User: A tryptophan sits on a helix of this target, with a phenylalanine and lysines nearby. The protein is a putative D-alanyl-D-alanine carboxypeptidase from Prokaryotic dsDNA virus sp., and the binder is a nanobody, numbered sequentially along its chain.

Target: MPKRQAELEKLRDPFYSAIKWMIFLIEKEGLPLTVFETYRGADRQNYLKEKGLSNAGASQSPHNYGLAADFILDTDKCDVRKREWPEGSGVFYPDAWDYDSKEGKHAFIRLGEIAKSLGLVWGGDWKSLKDYPHVEMPEWRKNI

Starting nanobody: EVQLVESGGGLVQAGGSLRLSCVASGITVEDSILAWYRQPPGNERDWVATIYKDSTMYADSVKGRFTVSRDNAKNTLYLQMNSLEPEDTATYYCWDFQSQIWGQGTLVTVSS

Predicted starting complex, target first:
């Protein structure tokens, strides 16, 4: 079973220190964000592609090289919509990906602004297949 | 064109002090997020410290011994290194986050 990793130590410099600085700024501003995933191994990358949760296969994602990180909402610190999981269960959880709520939208937009101030790429700026949690090193393929 | 030029490296005895400089052009140090990195012989570059405005952050290995600062009038970033240890031996680089530009580095050798 491919494990999700959120540890910063598998990120590569200078992206590692940029993400540490982002976390500092997020905390200083009081944004309700937390790190969800950093490094992603080949098995997990292929699993996510097979499940339709990623368009990239192994070695085709900056996560595979420690050059991307995903941030999600800390739902203990903000109001977000609830989402049923599993589908049909009658059990509802706060949606940590809720870009449509006022607080969620503000947090993800601020994430993007902070990332860009550090010279990073934010997935929310993409023309298609927008990925609001996602931050990555620019031109990461040239750095592997 | 952004350019970063480090200087001030040299040979120092353990327990000694050294001040490194990074002179910037093409950016304004006052408005930039800047960092010091170091590369020990045969190893990858390790983050040392970051400064932006009145905020600083340090790697655990240098906290209390190193101080990052800047002089906006000289457009220069500094690293004051005190209580130096042999494991501080490395080439020290400055880094501008937004432009993604490195300096050329300055060598610090700490002898026991």
């Amino acid at each position: 079973m491919p494990k999700r990793q959120a540890e910063l130590e598998k990120l590569r410099d200078p992206f590692y220190s940029a993400i540490k600085w982002m976390i500092f700024l997020i905390e200083k501003e009081g944004l309700p964000l937390t790190v969800f995933e950093t490094y992603r191994g080949a098995d997990r990358q292929n699993y996510l592609k097979e499940k339709g949760l990623s368009n990239a296969g192994a070695s085709q994602s900056p996560h595979n090289y420690g050059l991307a990180a995903d941030f999600i909402l800390d739902t203990d610190k903000c109001d977000v919509r609830k989402r049923e999981w599993p589908e049909g269960s009658g059990v509802f959880y706060p949606d940590a990906w809720d870009y449509d709520s006022k607080e969620g939208k503000h947090a993800f937009i601020r994430l993007g602004e902070i990332a860009k101030s550090l010279g990073l790429v934010w997935g929310g700026d993409w023309k298609s297949l927008k990925d609001y949690p996602h931050v990555e090193m620019p031109e990461w393929r040239k750095n592997i | 064109e952004v350019q970063l030029v480090e200087s001030g490296g040299g040979l120092v005895q353990a327990g000694g002090s050294l001040r490194l400089s990074c002179v910037a052009s093409g950016i304004t140090v006052e408005d930039s997020i800047l960092a010091w990195y170091r590369q020990p012989p045969g190893n990858e570059r390790d983050w040392v410290a970051t400064i932006y405005k009145d905020s600083t952050m340090y790697a655990d290995s240098v906290k209390g011994r190193f101080t990052v600062s800047r002089d906006n009038a000289k457009n220069t970033l500094y690293l004051q290194m005190n209580s130096l240890e042999p494991e501080d031996t490395a080439t020290y680089y400055c880094w501008d986050f937004q432009s993604q530009i490195w300096g050329q580095g300055t060598l610090v050798t700490v002898s026991s």

How should I read the outcomes?

Advisor: The structures and effects on binding are all computed, so treat them as plausible guesses rather than measurements.

User: What happens with T50I in the binder's CDR2 and F97V in its CDR3?

Advisor: The pair is predicted to be harmful. Neither this candidate nor the start can be placed reliably on the target, so contacts offer no explanation. The start remains the current lead.

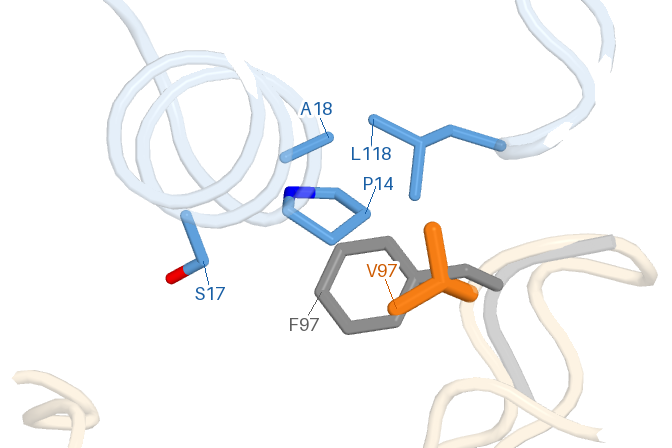
F97V near target Pro14, Ser17, Ala18 and Leu118, with the old side chain gray, the new one orange and target residues blue. Each close-up shows one of several predicted models, with close polar atoms joined by dashes; the text counts only contacts that most of the models share.

User: And F97Y with Q100L, both in CDR3?

Advisor: These are also predicted to be harmful and are dropped. The binding position stays uncertain, leaving the cause open.

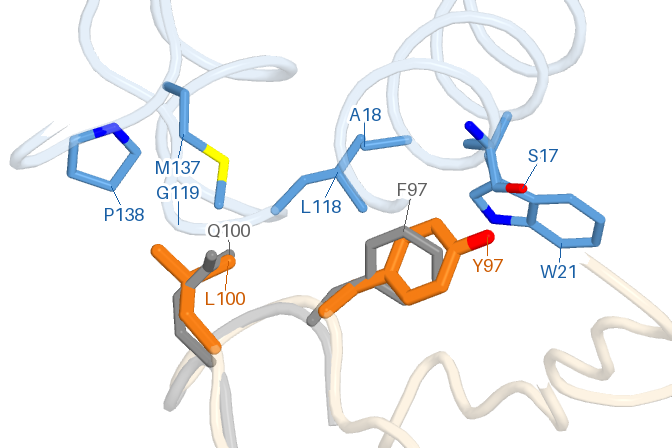
F97Y and Q100L near target Ser17, Trp21, Leu118 and Pro138.

User: What about S55Y in CDR2?

Advisor: The modelled interface improves greatly. The nanobody now has a well-defined position, with its Tyr55 against target Trp21, Phe24 and Lys28. A large ring probably covers this helix face in a way serine cannot. This candidate becomes the current lead.

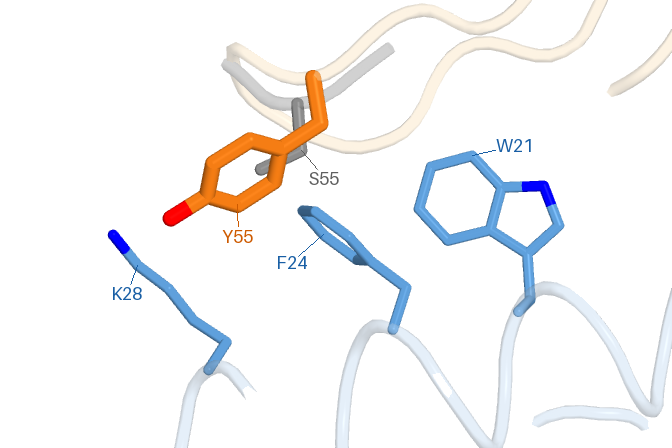
S55Y beside target Trp21, Phe24 and Lys28.

User: How do W95M and Q98D in CDR3 fare?

Advisor: They are predicted to be very harmful. In the current lead, Trp95 rests on target Pro14 and Gln98 on target Ser117, whereas the candidate has no dependable placement. Losing the ring against proline or adding a negative charge could be responsible.

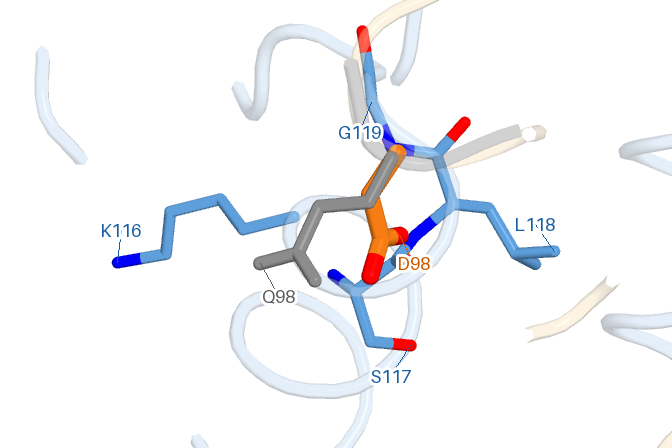
Q98D, laid onto the earlier design's pose, near target Lys116, Ser117, Leu118 and Gly119.

User: What of Y52N in CDR2 with F97N?

Advisor: The modelled interface deteriorates sharply. Before the change, binder Tyr52 meets target Trp21 and Leu25, and binder Phe97 meets target Ser17, Ala18 and Leu118. Afterwards the placement is uncertain, perhaps because small polar amides cannot replace that aromatic surface.

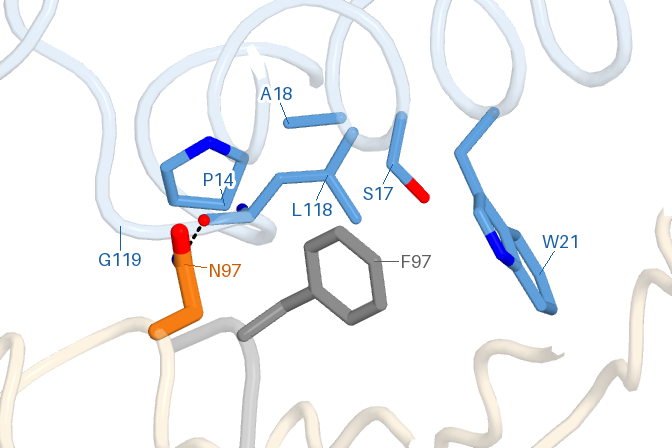
F97N near target Ser17, Ala18, Trp21 and Leu118.

User: And Y55D together with Q98R?

Advisor: The modelled interface improves greatly, making this the current lead. Binder Asp55 still touches target Trp21 and Phe24 and forms a salt bridge with Lys28. Binder Arg98 lies against target Ser117, as glutamine does. The binder's framework Trp47 gains a backbone hydrogen bond to target Asp13 and contact with Ser17 and Lys20, while binder Tyr52 leaves target Leu25. Charge pairing plausibly contributes, but neither substitution can take sole credit.

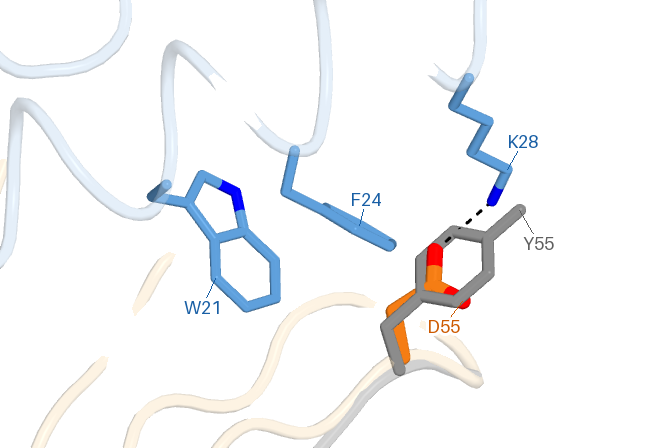
Y55D beside target Trp21, Phe24 and Lys28.

User: What do Y52F and Q100L do?

Advisor: Together they are predicted to be very harmful. Binder Phe52 keeps the contact with target Trp21, and Leu100 the one with target Pro138, but Gln100's hydrogen bond to the target's Leu118 backbone disappears. Either that amide or the tyrosine hydroxyl may matter.

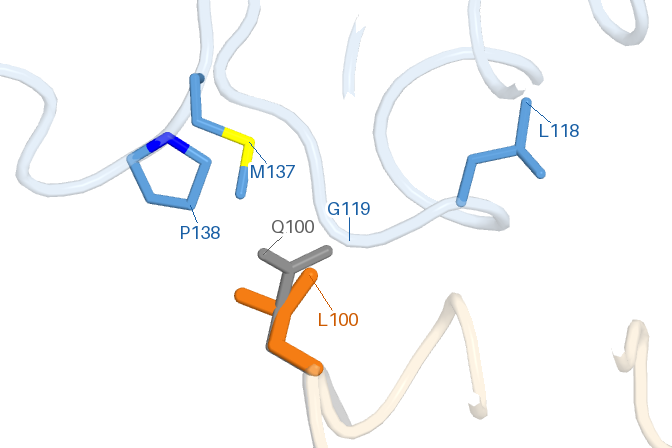
Q100L near target Leu118, Gly119, Met137 and Pro138.

User: How about I33L in CDR1 with F97N?

Advisor: The modelled interface deteriorates severely. The current lead's Ile33 touches target Trp21 and Leu118, and its Phe97 also reaches Leu118. The candidate settles in no clear position, possibly because both substitutions disturb the same hydrophobic patch.

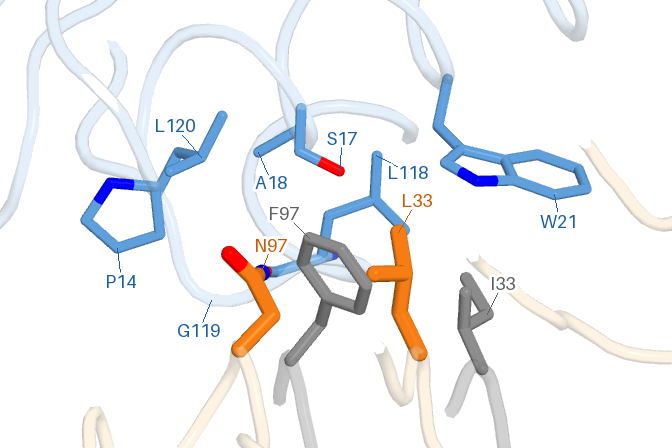
F97N and I33L near target Ser17, Ala18, Trp21 and Leu118.

User: What follows from T50H and R98K?

Advisor: This combination is predicted to be very harmful. Binder Thr50 touches target Trp21, and histidine reaches Ser17 as well. Binder Lys98 only grazes target Lys116 through Gly119, where arginine rests on Ser117. Binder Trp47 loses its bond to target Asp13 and contact with Ser17, and binder Met57 leaves target Lys20. The bulkier histidine may displace its neighbours.

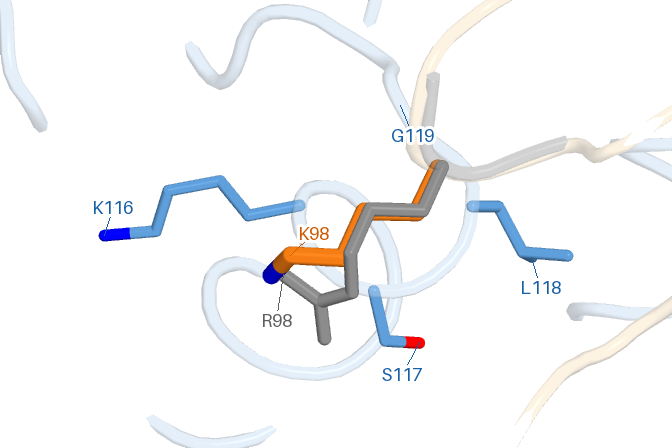
R98K near target Lys116, Ser117, Leu118 and Gly119.

User: And D55E alone?

Advisor: The modelled interface deteriorates. Glutamate keeps the contacts with target Trp21 and Phe24 and the salt bridge to Lys28, even adding packing against that lysine. The contacts do not explain the decline, though the longer side chain may fit less comfortably.

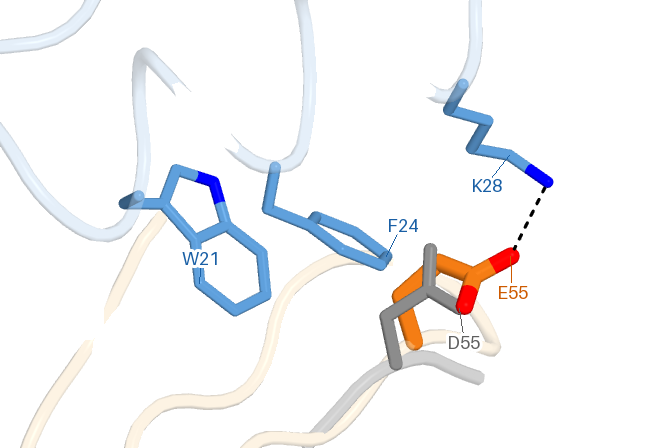
D55E beside target Trp21, Phe24 and Lys28.

User: What about I33L with D55G?

Advisor: The pair is predicted to be very harmful. Binder Gly55 merely brushes target Trp21, giving up Phe24 and the Lys28 salt bridge, while binder Leu33 adds target Ala18. Elsewhere, binder Phe97 trades target Leu118 for Pro14, Thr50 leaves target Trp21, and Trp47 loses its bond to target Asp13. Gains such as binder Arg98's hydrogen bond to the target's Lys116 backbone apparently do not compensate. Removing aspartate is a likely cause, but it is not isolated.

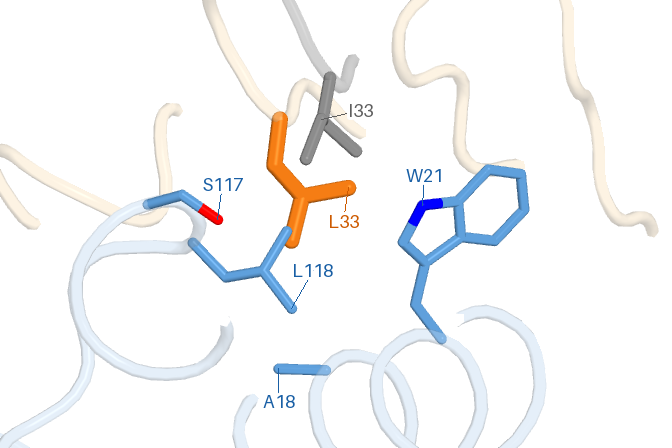
I33L near target Ala18, Trp21, Ser117 and Leu118.

User: How does Y52H with F97Y turn out?

Advisor: It is predicted to be helpful and becomes the current lead. Binder His52 keeps a ring against target Trp21. Binder Tyr97 retains target Ala18 and Leu118 and now hydrogen-bonds to Ser17. That bond may help offset those lost between binder Trp47 and target Asp13 and between binder Gln100 and target Leu118, although His52 could contribute too. The earlier candidate with F97Y differs in both background and accompanying substitution.

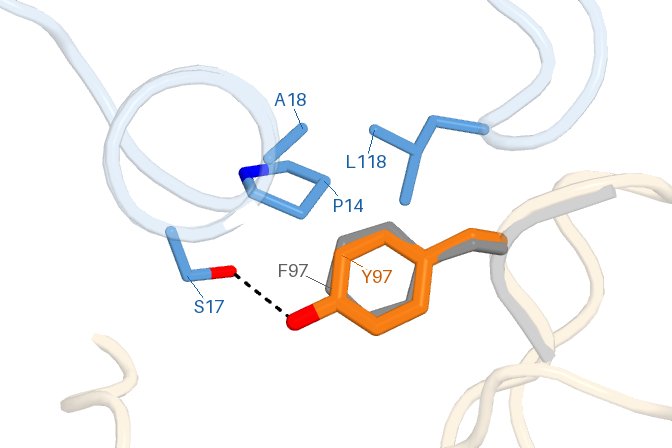
F97Y near target Pro14, Ser17, Ala18 and Leu118.

User: What does Y97E do?

Advisor: The modelled interface deteriorates greatly. Glutamate still touches target Ala18 and Leu118 but loses the Ser17 hydrogen bond, while the bonds from binder Trp47 and Gln100 return. This single substitution suggests that the nonpolar patch suits a ring much better than a carboxylate, which is costly to bury.

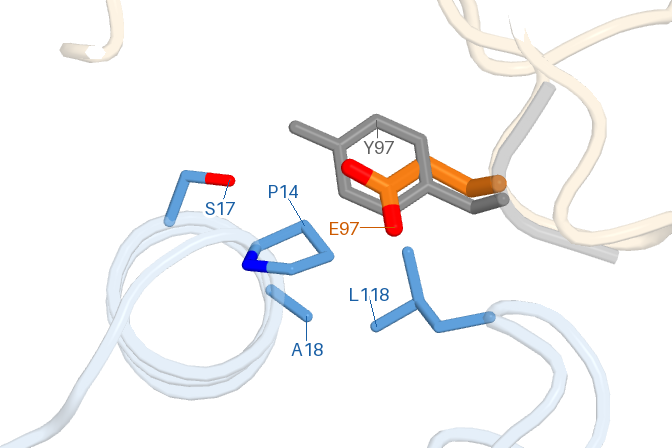
Y97E near target Pro14, Ser17, Ala18 and Leu118.

User: And T50Q with T56Y, both in CDR2?

Advisor: They are predicted to be very harmful. As before, binder position 50 touches target Trp21 and position 56 hardly reaches it. However, binder Trp47 and Met57 leave target Lys20, and binder Tyr97 loses its bond to target Ser17. The added bulk may shift the nanobody.

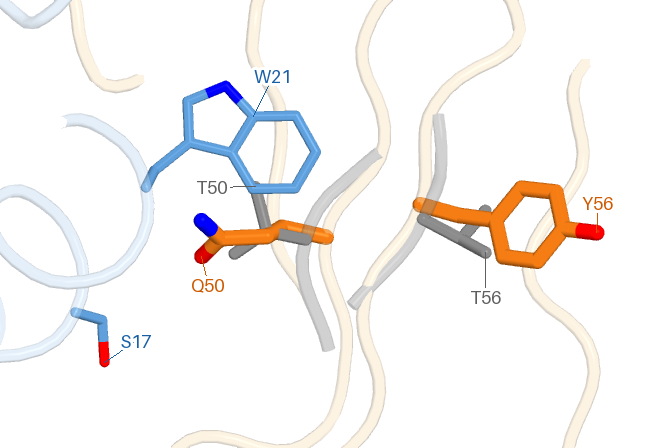
T50Q and T56Y near target Ser17 and Trp21.

User: What about R98K by itself?

Advisor: It is predicted to be harmless but brings no gain, so the current lead keeps arginine. Close contact with target Ser117 gives way to a light touch along Lys116 through Gly119, and binder Tyr97 adds packing against target Ser17. This points to histidine as the likelier problem in the T50H and R98K candidate, though the background differs.

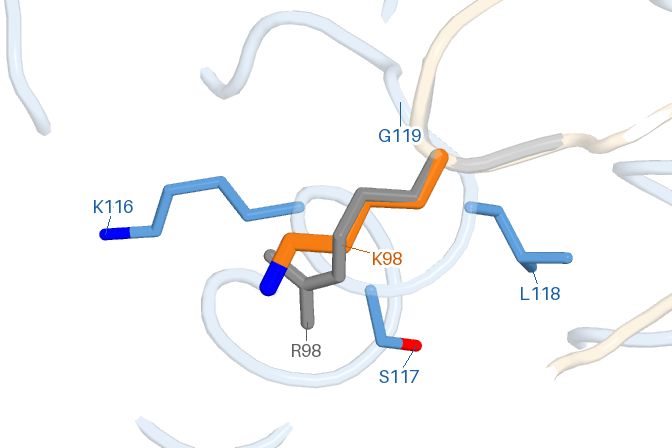
R98K beside target Lys116, Ser117, Leu118 and Gly119.

User: And I33N with I51N in CDR2?

Advisor: The modelled interface holds about steady, and the current lead stays. Binder Asn33 keeps target Leu118 and replaces packing against Trp21 with a hydrogen bond, perhaps an even trade. Binder position 51 only skims target Trp21 either way. Binder Asp55 adds packing against target Lys28, while binder Met57 leaves target Phe24.

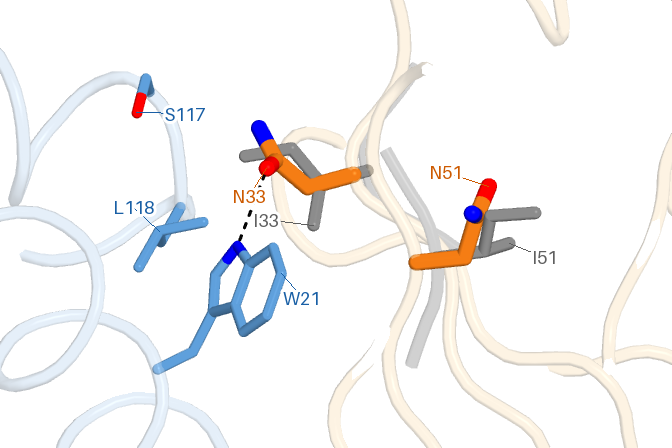
I33N and I51N near target Trp21, Ser117 and Leu118.

User: Which design is best overall?

Advisor: It is the one carrying Y52H, S55D, F97Y and Q98R relative to the start. Its modelled interface is greatly improved and confidently placed.

Final nanobody: EVQLVESGGGLVQAGGSLRLSCVASGITVEDSILAWYRQPPGNERDWVATIHKDDTMYADSVKGRFTVSRDNAKNTLYLQMNSLEPEDTATYYCWDYRSQIWGQGTLVTVSS

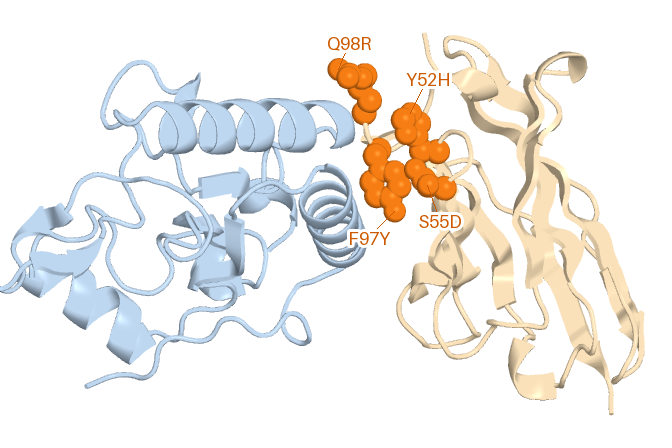
The whole final complex, with the target pale blue, the binder pale orange and side chains that differ from the start as orange spheres.

User: So what does this target want from a binder?

Advisor: The predictions favor surrounding target Trp21, here with binder Ile33, Thr50, His52, Asp55 and Met57. At binder position 55 they favor a short acid paired with target Lys28, with aspartate ahead of glutamate, although tyrosine also does far better than serine. At 97 they favor an aromatic ring over target Ala18 and Leu118, with tyrosine also bonding to Ser17. A ring with a polar group at 52 and a small residue at 50 seem preferred, on the evidence of paired substitutions only.

Around that core, binder Trp95 and Trp102 cover target Pro14, Tyr37 hydrogen-bonds to target Asp13 and Ser17, Trp47 meets target Ser17 and Lys20, and Gln100 meets target Pro138. Binder position 98 accepts arginine or lysine, and 33 and 51 tolerate asparagine together.

The predictions argue against glutamate at 97 and, less directly, against valine or asparagine there, extra bulk at 50, glycine at 55, leucine at 100, and losing Trp95 while putting an acid at 98.